An antibody Fv against the Listeria RQC P-site tRNA stabilizing factor

The target was the RQC P-site tRNA stabilizing factor of Listeria monocytogenes serovar 1/2a. The site lay mostly on its strands and adjoining loops, where small and nonpolar residues mixed with charged ones. All structures and effects on binding described here were computed predictions, and none was measured in a laboratory.

Target sequence: MATTMRLDKYLKVSRLIKRRTVAKEVAEKGRIAVNGVTAKPGTNVKSGDELVIRFGPKIVTAKIERLEENAKKEQATEMYTIIKEERTDESR

Starting Fv: VH: EVQLVQSGAEVKKPGASVKVSCKASGYDFLYHAVHWVRQAPGQGLEWIGGIYPKKGNTIYRRKFQGRVTMTADTSTSTVYMELSSLRSEDTAVYYCARFLIGFLDYWGQGTLVTVSS VL: DVQVTQSPSSLSASVGDRVTITCRSSQSLLDSNGFNLLSWYLHKPGKAPQLLIYEVSTRQSGVPDRFSGSGSGTDFTLTISSLQPEDFATYYCMQDDGGRSTFGQGTKVEIK

Predicted structure:
């Protein structure tokens, strides 16, 4: 089990971005912060890190639960917990 | 509504420290970083750093590394910025602002810190 | 560190004029995801700065449509299509690179 993983690989393996709710708004690539710091695709992430993903008015906050190099579809949803989903044009 | 309310003006002598507070309301304080920006008289805006309240991790402009400390009190939704070893050129208005991945959308009213002998 | 430089440092203009301010970065702000994290702020003495535009061209809620932004990579522009009396202020661009922000030196817009 890896102790860290690149953010871009984590997003791919966890399928977090392909979640139905997130995917509907993926016409633009999301902007991502890891623990409140603007991230790059090569940013290393680890268990317990918190992702804030923003695209347009949509914000998704997720916690990294575990890192799996080769997660199958059913295991992928176990890699994260969605903390909240919000919109900047509604939550204010 | 999103609001950031800062503590009042401070007058300090060179060599002292100052601690400015910024109380947030109207949004989920834990999951959005707060950054600090200052403006000295006759000068432009200068970014100082930021803090992520949920974990307390910070990022500072290198110029301030070693002199600035940012903390968060999650029970009061308040961040603090402490600047030590004050010099006259630290005289400025200090702002806190909410960070949304690459920009600062809501700003506090500013806190004047005057450093004079 | 990425540096951003504004041009001009100051300008004088009349109500109704089209005003253009440029911001240049020392290295490309275009990341591998196609984003440029560049924003524009208005600042008046005695007031807090106000976000005008983020992500190059997106207006913040409540900002009049006479303000527009454009650009990519290293060159960015704020345009005020018809200057109003309330628009004289100092304008700043700001870039973000990995959570570290840098402001331009500012452009003071004065009304003749």
């Amino acid at each position: 089990m890896a102790t860290t993983m690149r953010l871009d690989k984590y997003l791919k393996v966890s399928r977090l971005i392909k979640r139905r709710t997130v995917a509907k708004e993926v016409a633009e690539k999301g902007r991502i912060a890891v623990n409140g710091v603007t991230a790059k695709p090569g940013t290393n992430v680890k268990s317990g890190d918190e992702l804030v993903i923003r695209f347009g008015p949509k914000i998704v906050t997720a916690k990294i639960e575990r890192l799996e190099e080769n997660a199958k579809k059913e295991q992928a949803t176990e890699m994260y917990t969605i903390i909240k989903e919000e919109r900047t044009d509604e939550s204010r | 509504e999103v609001q950031l309310v800062q503590s009042g003006a401070e007058v300090k002598k060179p060599g002292a420290s100052v601690k400015v507070s910024c109380k947030a309301s109207g949004y989920d304080f834990l999951y959005h970083a707060v950054h600090w920006v200052r403006q000295a008289p006759g000068q432009g805006l200068e970014w100082i750093g930021g803090i992520y309240p949920k974990k307390g991790n910070t990022i500072y402009r290198r110029k301030f590394q070693g002199r600035v400390t940012m903390t968060a009190d999650t029970s009061t939704s308040t961040v603090y910025m402490e600047l030590s070893s004050l010099r006259s050129e630290d005289t400025a208005v200090y702002y806190c602002a909410r960070f949304l991945i690459g920009f600062l959308d809501y700003w506090g009213q500013g806190t004047l810190v005057t450093v004079s002998s | 560190d990425v540096q951003v430089t504004q041009s001009p440092s100051s300008l004088s203009a009349s109500v109704g004029d089209r005003v253009t301010i440029t911001c240049r970065s020392s290295q490309s702000l275009l990341d591998s995801n196609g984003f440029n994290l560049l924003s524009w702020y208005l600042h008046k003495p005695g007031k807090a700065p106000q976000l005008l535009i983020y992500e190059v061209s997106t207006r913040q809620s409540g900002v009049p449509d006479r303000f527009s932004g454009s650009g990519s990579g290293t060159d960015f522009t704020l345009t005020i299509s018809s200057l109003q009396p309330e628009d004289f202020a100092t304008y700043y661009c700001m870039q973000d690179d990995g959570g570290r922000s840098t402001f331009g030196q500012g452009t003071k817009v004065e009304i003749k």

Binder residues carry H: (heavy) or L: (light), target residues have no prefix, and numbering is sequential along each chain.

In the starting model, H:Ile101 of CDR-H3 sat against Arg31, Ile32, Ala33 and Val52, its backbone hydrogen-bonded to Arg54. CDR-H2 covered Asn35, Gly36 and Glu50, CDR-H1 reached Ile83 and Lys84, and acidic light-chain residues paired with Arg31, Lys40 and Arg54. Each mutant was made from and compared with the working design, the best so far, initially this Fv.

The mutant with L:p.Asp96Gln and L:p.Asp97Arg in CDR-L3 was predicted to bind about as well and was not kept. Glutamine preserved the hydrogen bond to Thr38, while arginine gave up the salt bridge to Lys40. That bridge seemed dispensable, although new CDR-H1 contacts may have compensated.

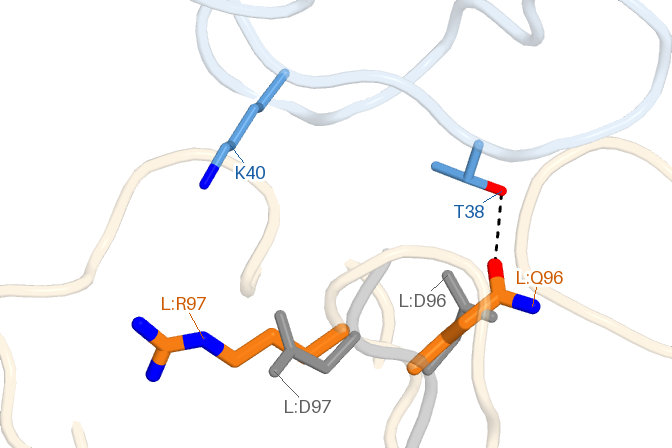
L:p.Asp96Gln and L:p.Asp97Arg with Thr38 and Lys40, showing old side chains in gray, new in orange and target residues in blue. These views use one predicted model apiece and draw its polar contacts as dashes; the text goes by what most predictions agree on, which may be fewer bonds.

Combining H:p.Ile101Tyr with L:p.Leu37Gln in CDR-L1 gave a far poorer predicted binder. The Fv could not be placed reliably, so its new contacts were unknown. L:Leu37 had only grazed Arg31 and Thr38, which made the bulky replacement of the well-packed H:Ile101 the likelier, though unproven, cause.

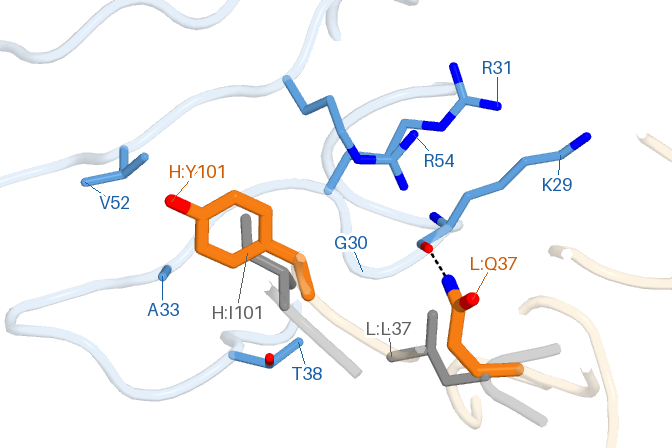
H:p.Ile101Tyr and L:p.Leu37Gln with Arg31, Ala33, Thr38 and Val52.

Predicted binding hardly changed with H:p.Ala33Met, H:p.Lys55Arg, L:p.Phe35Ile and L:p.Asp96Gln, and the working design stayed. Methionine packed against Gly36 and Val37, where alanine had scarcely reached Gly36, and L:Ile35 retained contact with Lys29 and Arg31. H:Arg55, however, lost lysine's packing on Glu50 and lay near the like-charged Lys46, while the Thr38 hydrogen bond and the bridges to Arg31 and Lys40 disappeared. Gains and losses may have cancelled.

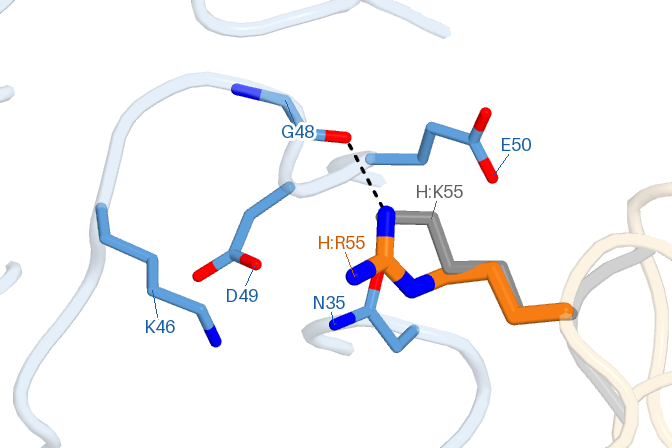
H:p.Lys55Arg with Asn35, Lys46, Gly48 and Glu50.

With H:p.Arg98Tyr, H:p.Ile101Tyr and L:p.Phe35Tyr, the Fv was predicted to bind far worse. L:Tyr35 added hydrogen bonds from Glu28 to Arg31, and heavy position 98 still made no lasting contact. Although H:Tyr101 touched Arg54, that arginine lost the backbone hydrogen bond, the packing of H:Phe103 and the bridge from L:Glu55, which perhaps outweighed the gains.

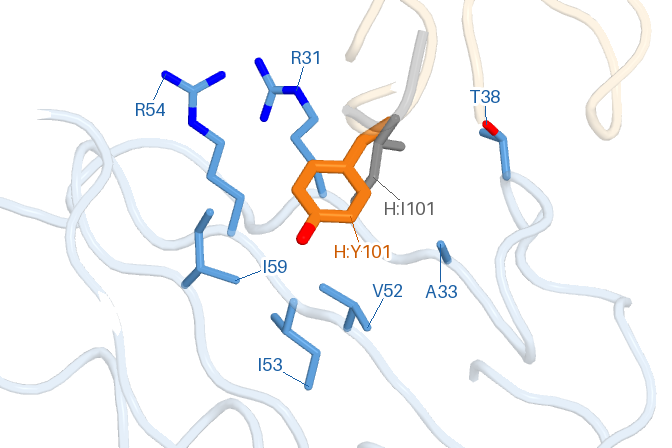
H:p.Ile101Tyr with Arg31, Ala33, Val52 and Arg54.

H:p.Asp28Ser, H:p.Arg98Asp, H:p.Phe103Asp and L:p.Phe35Tyr together made a far poorer predicted binder, with no dependable model of the complex. The set removed the acid paired with Lys84 and the ring lying against Arg54, but the effects could not be separated.

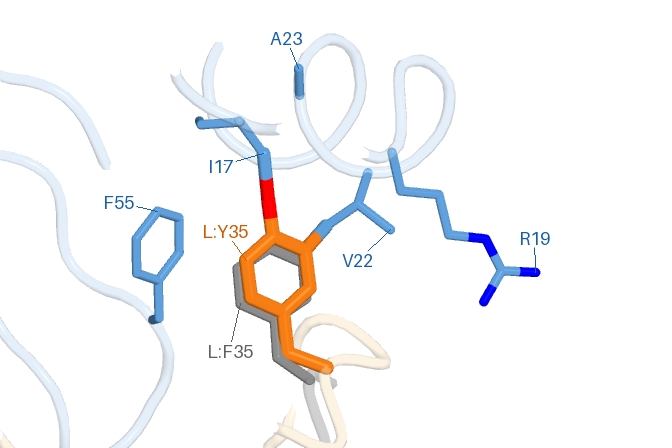
L:p.Phe35Tyr with Ile17, Arg19, Val22 and Phe55, the old binder laid onto the new pose.

H:p.Lys55Asn with L:p.Asn33Val produced a better predicted binder, which became the working design. In CDR-H2, lysine had rested against Asn35 and Glu50 and bonded to the Gly48 backbone, whereas the shorter, neutral asparagine hydrogen-bonded to Asn35. In CDR-L1, valine turned a glancing contact with Pro41 into nonpolar packing. H:Tyr52, H:Asn57 and H:Ile59 also gained packing, suggesting a closer CDR-H2 fit, though either mutation could have been responsible.

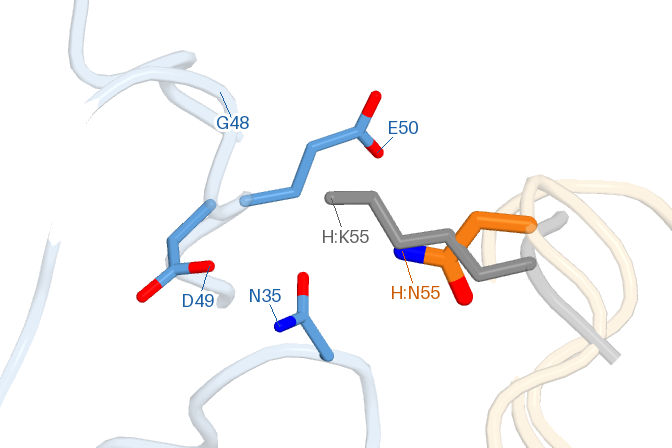
H:p.Lys55Asn with Asn35, Gly48 and Glu50.

The mutant carrying H:p.Ala33Tyr, H:p.Ile101Leu and L:p.Val33Asp was predicted to bind far worse, and its placement was uncertain. A large ring beside Gly36 or altered branching in CDR-H3 might have spoiled the fit.

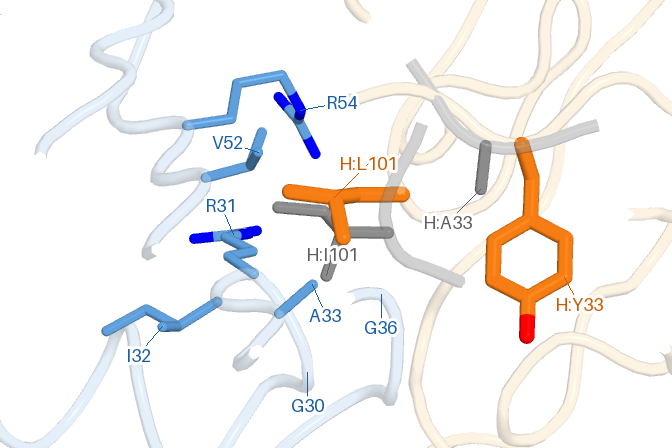
H:p.Ile101Leu and H:p.Ala33Tyr with Arg31, Ala33, Gly36 and Val52.

Pairing H:p.Ile101Pro with L:p.Phe35Ile gave a poorer predicted binder. Proline touched Ala33 and Thr38 but lacked isoleucine's contacts with Arg31, Ile32, Val52 and Arg54. L:Ile35 lay against Glu28 and Lys29, where phenylalanine had covered Lys29 and Arg31. Thinner packing around Arg31 may have contributed.

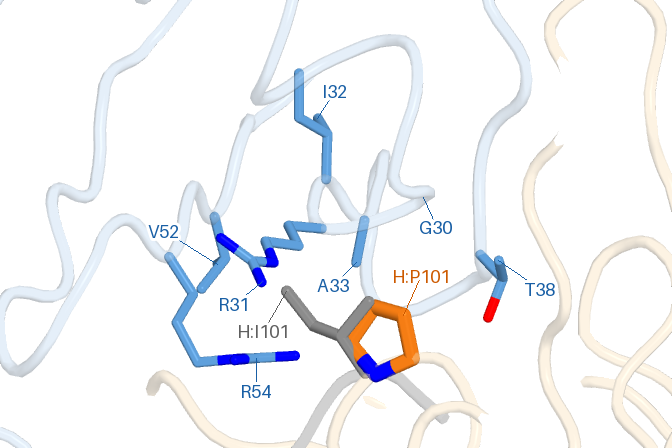
H:p.Ile101Pro with Arg31, Ala33, Thr38 and Val52.

After H:p.Tyr52Leu and L:p.Gly99Leu, the Fv was predicted to bind far worse and had no trustworthy orientation. H:Tyr52 had covered Asn35, Gly36 and Glu50, with a hydrogen bond to Glu50 that a leucine side chain could not supply. Replacing L:Gly99 might also have crowded Val37 and Thr38.

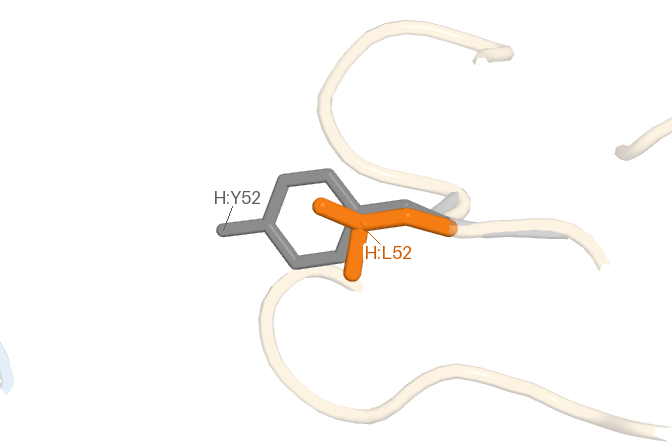
H:p.Tyr52Leu, the old binder laid onto the new pose, with no target residue near enough to draw.

H:p.Ile101Pro, L:p.Phe35Ile and L:p.Asp96Glu yielded a poorer predicted binder. Glutamate held Thr38 as aspartate had, so the longer acid offered no evident gain. Proline kept the backbone bond to Arg54 but lost Ile32 and Val52, and the bond from H:His32 to Glu86 disappeared.

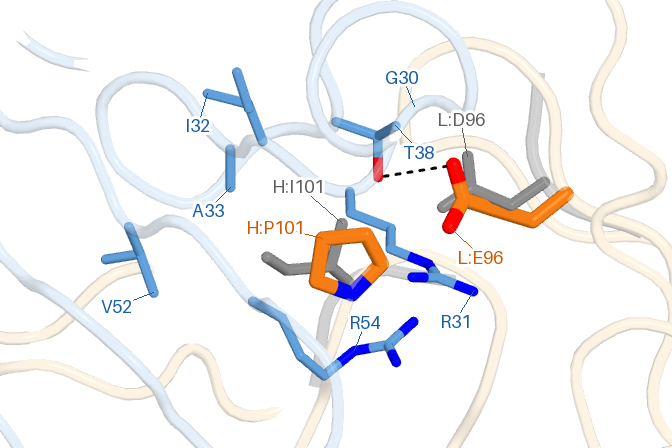
H:p.Ile101Pro and L:p.Asp96Glu with Arg31, Thr38 and Arg54.

The combination of H:p.Tyr52Trp, H:p.Asn55Thr and L:p.Asp97Asn was predicted to bind far worse. No reliable complex emerged to explain why, but the partners of Glu50, Asn35 and Lys40 had all changed. Tryptophan, though aromatic, was bulkier than tyrosine and lacked its hydroxyl.

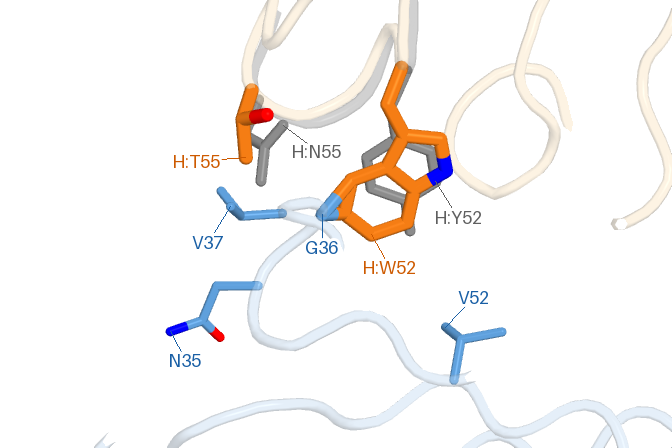
H:p.Tyr52Trp and H:p.Asn55Thr with Asn35, Gly36, Val37 and Val52, the old binder laid onto the new pose.

With H:p.Ile101Pro, L:p.Phe35Ile and L:p.Thr58Ile, the mutant was a poorer predicted binder. Light position 58, in CDR-L2, made no stable contact before or after. L:Ile35 gained a backbone hydrogen bond to Glu28, but proline touched only Arg31 and Thr38, L:Val33 left Pro41, and H:His32 lost its bond to Glu86.

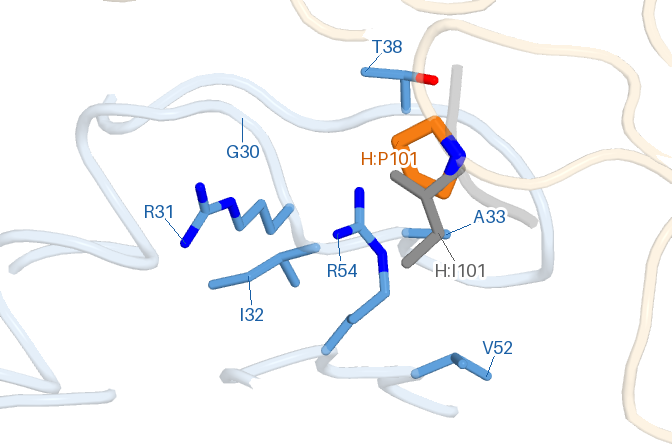
H:p.Ile101Pro with Arg31, Ile32, Thr38 and Val52.

H:p.Ile101Leu, L:p.Phe35Gln and L:p.Asp96Gln made a far poorer predicted binder whose position remained unresolved. Since L:Gln96 had been tolerated earlier, suspicion fell on the other mutations, both of which replaced side chains lying against Arg31.

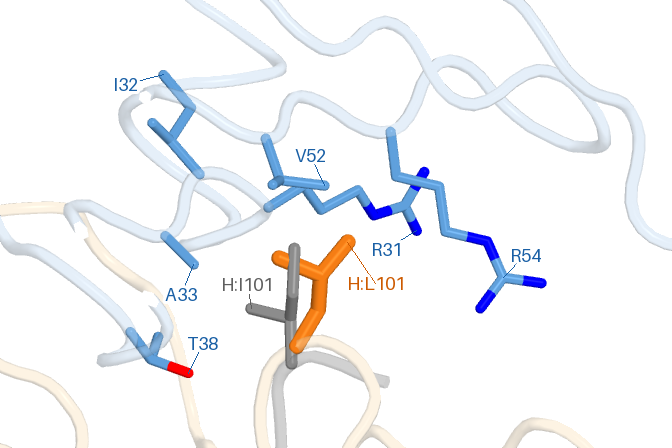
H:p.Ile101Leu with Arg31, Ile32, Ala33 and Val52.

The mutant with H:p.Asp28Gln, H:p.Ile59Trp, H:p.Ile101Asp and L:p.Val33Asp was predicted to bind far worse, and its contacts could not be read reliably. Putting a charge against the nonpolar Ala33 and Val52 was plausibly costly, as were adding bulk at Val37 and neutralizing the partner of Lys84.

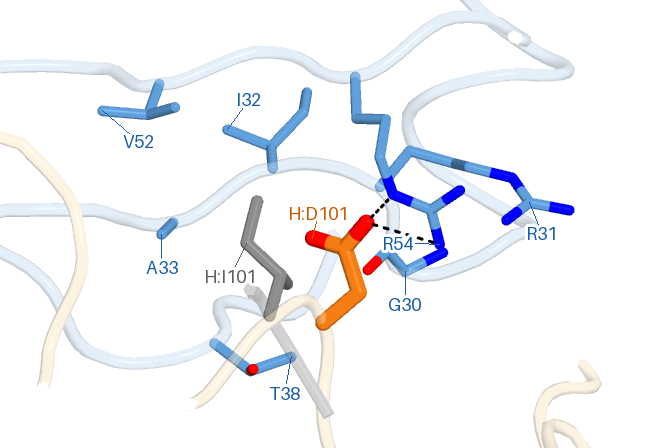
H:p.Ile101Asp with Arg31, Ala33, Val52 and Arg54.

H:p.Ile101Pro, L:p.Val33Asp and L:p.Phe35Ile gave a slightly better predicted binder, which became the working design. Proline packed against Arg31, Ala33 and Thr38, L:Ile35 met Lys40 instead of Lys29 and Arg31, and L:Leu37 gained Gly30. Only L:Asp33 distinguished this mutant from the poorer one with just the other two mutations, so it made the difference in this setting. Its own contacts did not explain why, since it gave up Pro41 and merely brushed Glu28. It may have let CDR-L1 settle differently.

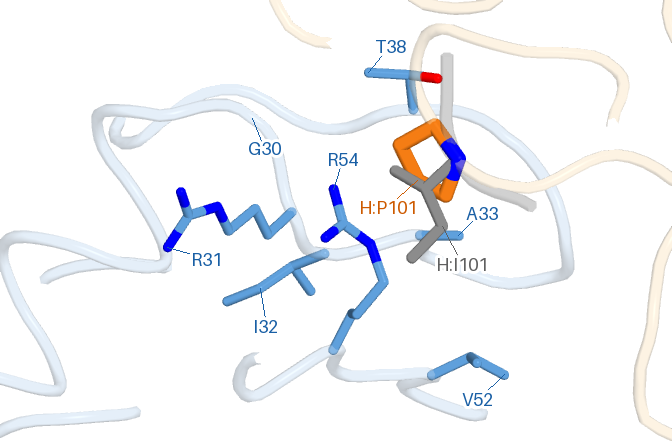
H:p.Ile101Pro with Gly30, Arg31, Ala33 and Thr38.

With H:p.Tyr31Ser, H:p.Lys54Asn, H:p.Phe99Gln and L:p.Glu55Gln, the Fv was predicted to bind far worse and could not be positioned with confidence. The mutations removed the ring covering Thr61, Ile83 and Lys84, another near Gly36 and Thr38, and the charges paired with Glu50, Arg31 and Arg54. Any of these might have contributed.

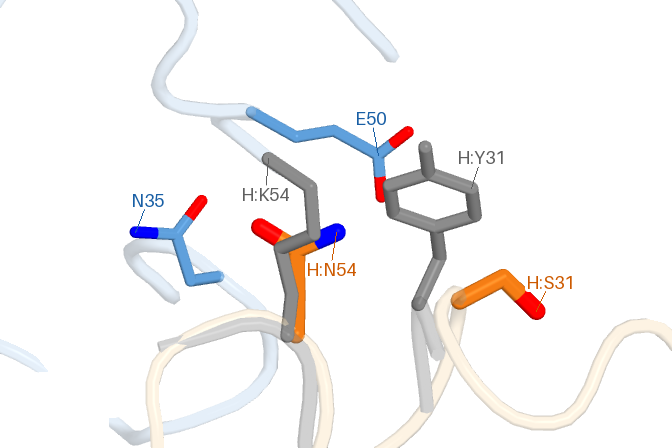
H:p.Tyr31Ser and H:p.Lys54Asn with Asn35 and Glu50, the old binder laid onto the new pose.

The mutant bearing H:p.Leu30Ala, H:p.Val34Thr, H:p.Lys54Ser and L:p.Thr58Ile was predicted to bind slightly better and became the working design. Serine replaced lysine's salt bridge to Glu50 with a hydrogen bond, suggesting that a positive charge was unnecessary there. The other positions had no lasting target contact before or after, so the source of the small gain was unclear.

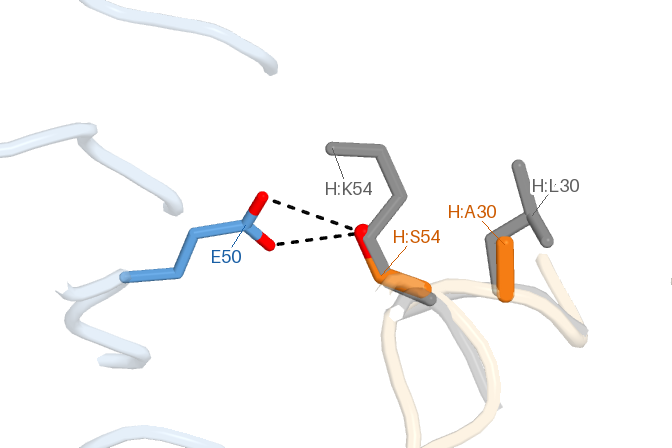
H:p.Lys54Ser and H:p.Leu30Ala with Glu50.

This design was the best overall and a far better predicted binder than the start, with a confidently modelled interface. It carried H:p.Leu30Ala, H:p.Val34Thr, H:p.Lys54Ser, H:p.Lys55Asn, H:p.Ile101Pro, L:p.Asn33Asp, L:p.Phe35Ile and L:p.Thr58Ile.

Final Fv: VH: EVQLVQSGAEVKKPGASVKVSCKASGYDFAYHATHWVRQAPGQGLEWIGGIYPSNGNTIYRRKFQGRVTMTADTSTSTVYMELSSLRSEDTAVYYCARFLPGFLDYWGQGTLVTVSS VL: DVQVTQSPSSLSASVGDRVTITCRSSQSLLDSDGINLLSWYLHKPGKAPQLLIYEVSIRQSGVPDRFSGSGSGTDFTLTISSLQPEDFATYYCMQDDGGRSTFGQGTKVEIK

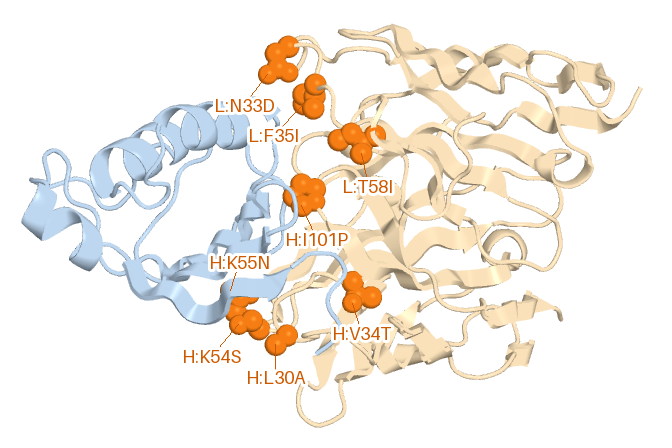
The final complex, with the target pale blue, the binder pale orange and side chains that differ from the start as orange spheres.

Overall, the predictions favored a close CDR-H2 fit over Asn35 to Val37 and Glu50, with the ring and hydroxyl of H:Tyr52, small polar side chains at heavy positions 54, 55 and 57, and the nonpolar H:Ile59. Beside Ala33 they favored a compact nonpolar residue at heavy position 101, either isoleucine or, when accompanied by L:Asp33 and L:Ile35, proline. The best designs also kept the aromatic H:Tyr31 against Thr61 and Ile83, H:Phe103 against Arg54, and the acids H:Asp28 at Lys84 and L:Glu55 at Arg31 and Arg54. The CDR-L3 acids facing Thr38 and Lys40 appeared more replaceable. The predictions disfavored mutants with tyrosine, leucine or aspartate at heavy position 101, with H:Tyr52 replaced, or with aromatic contacts and salt bridges stripped together, although none of these mutations was tried alone.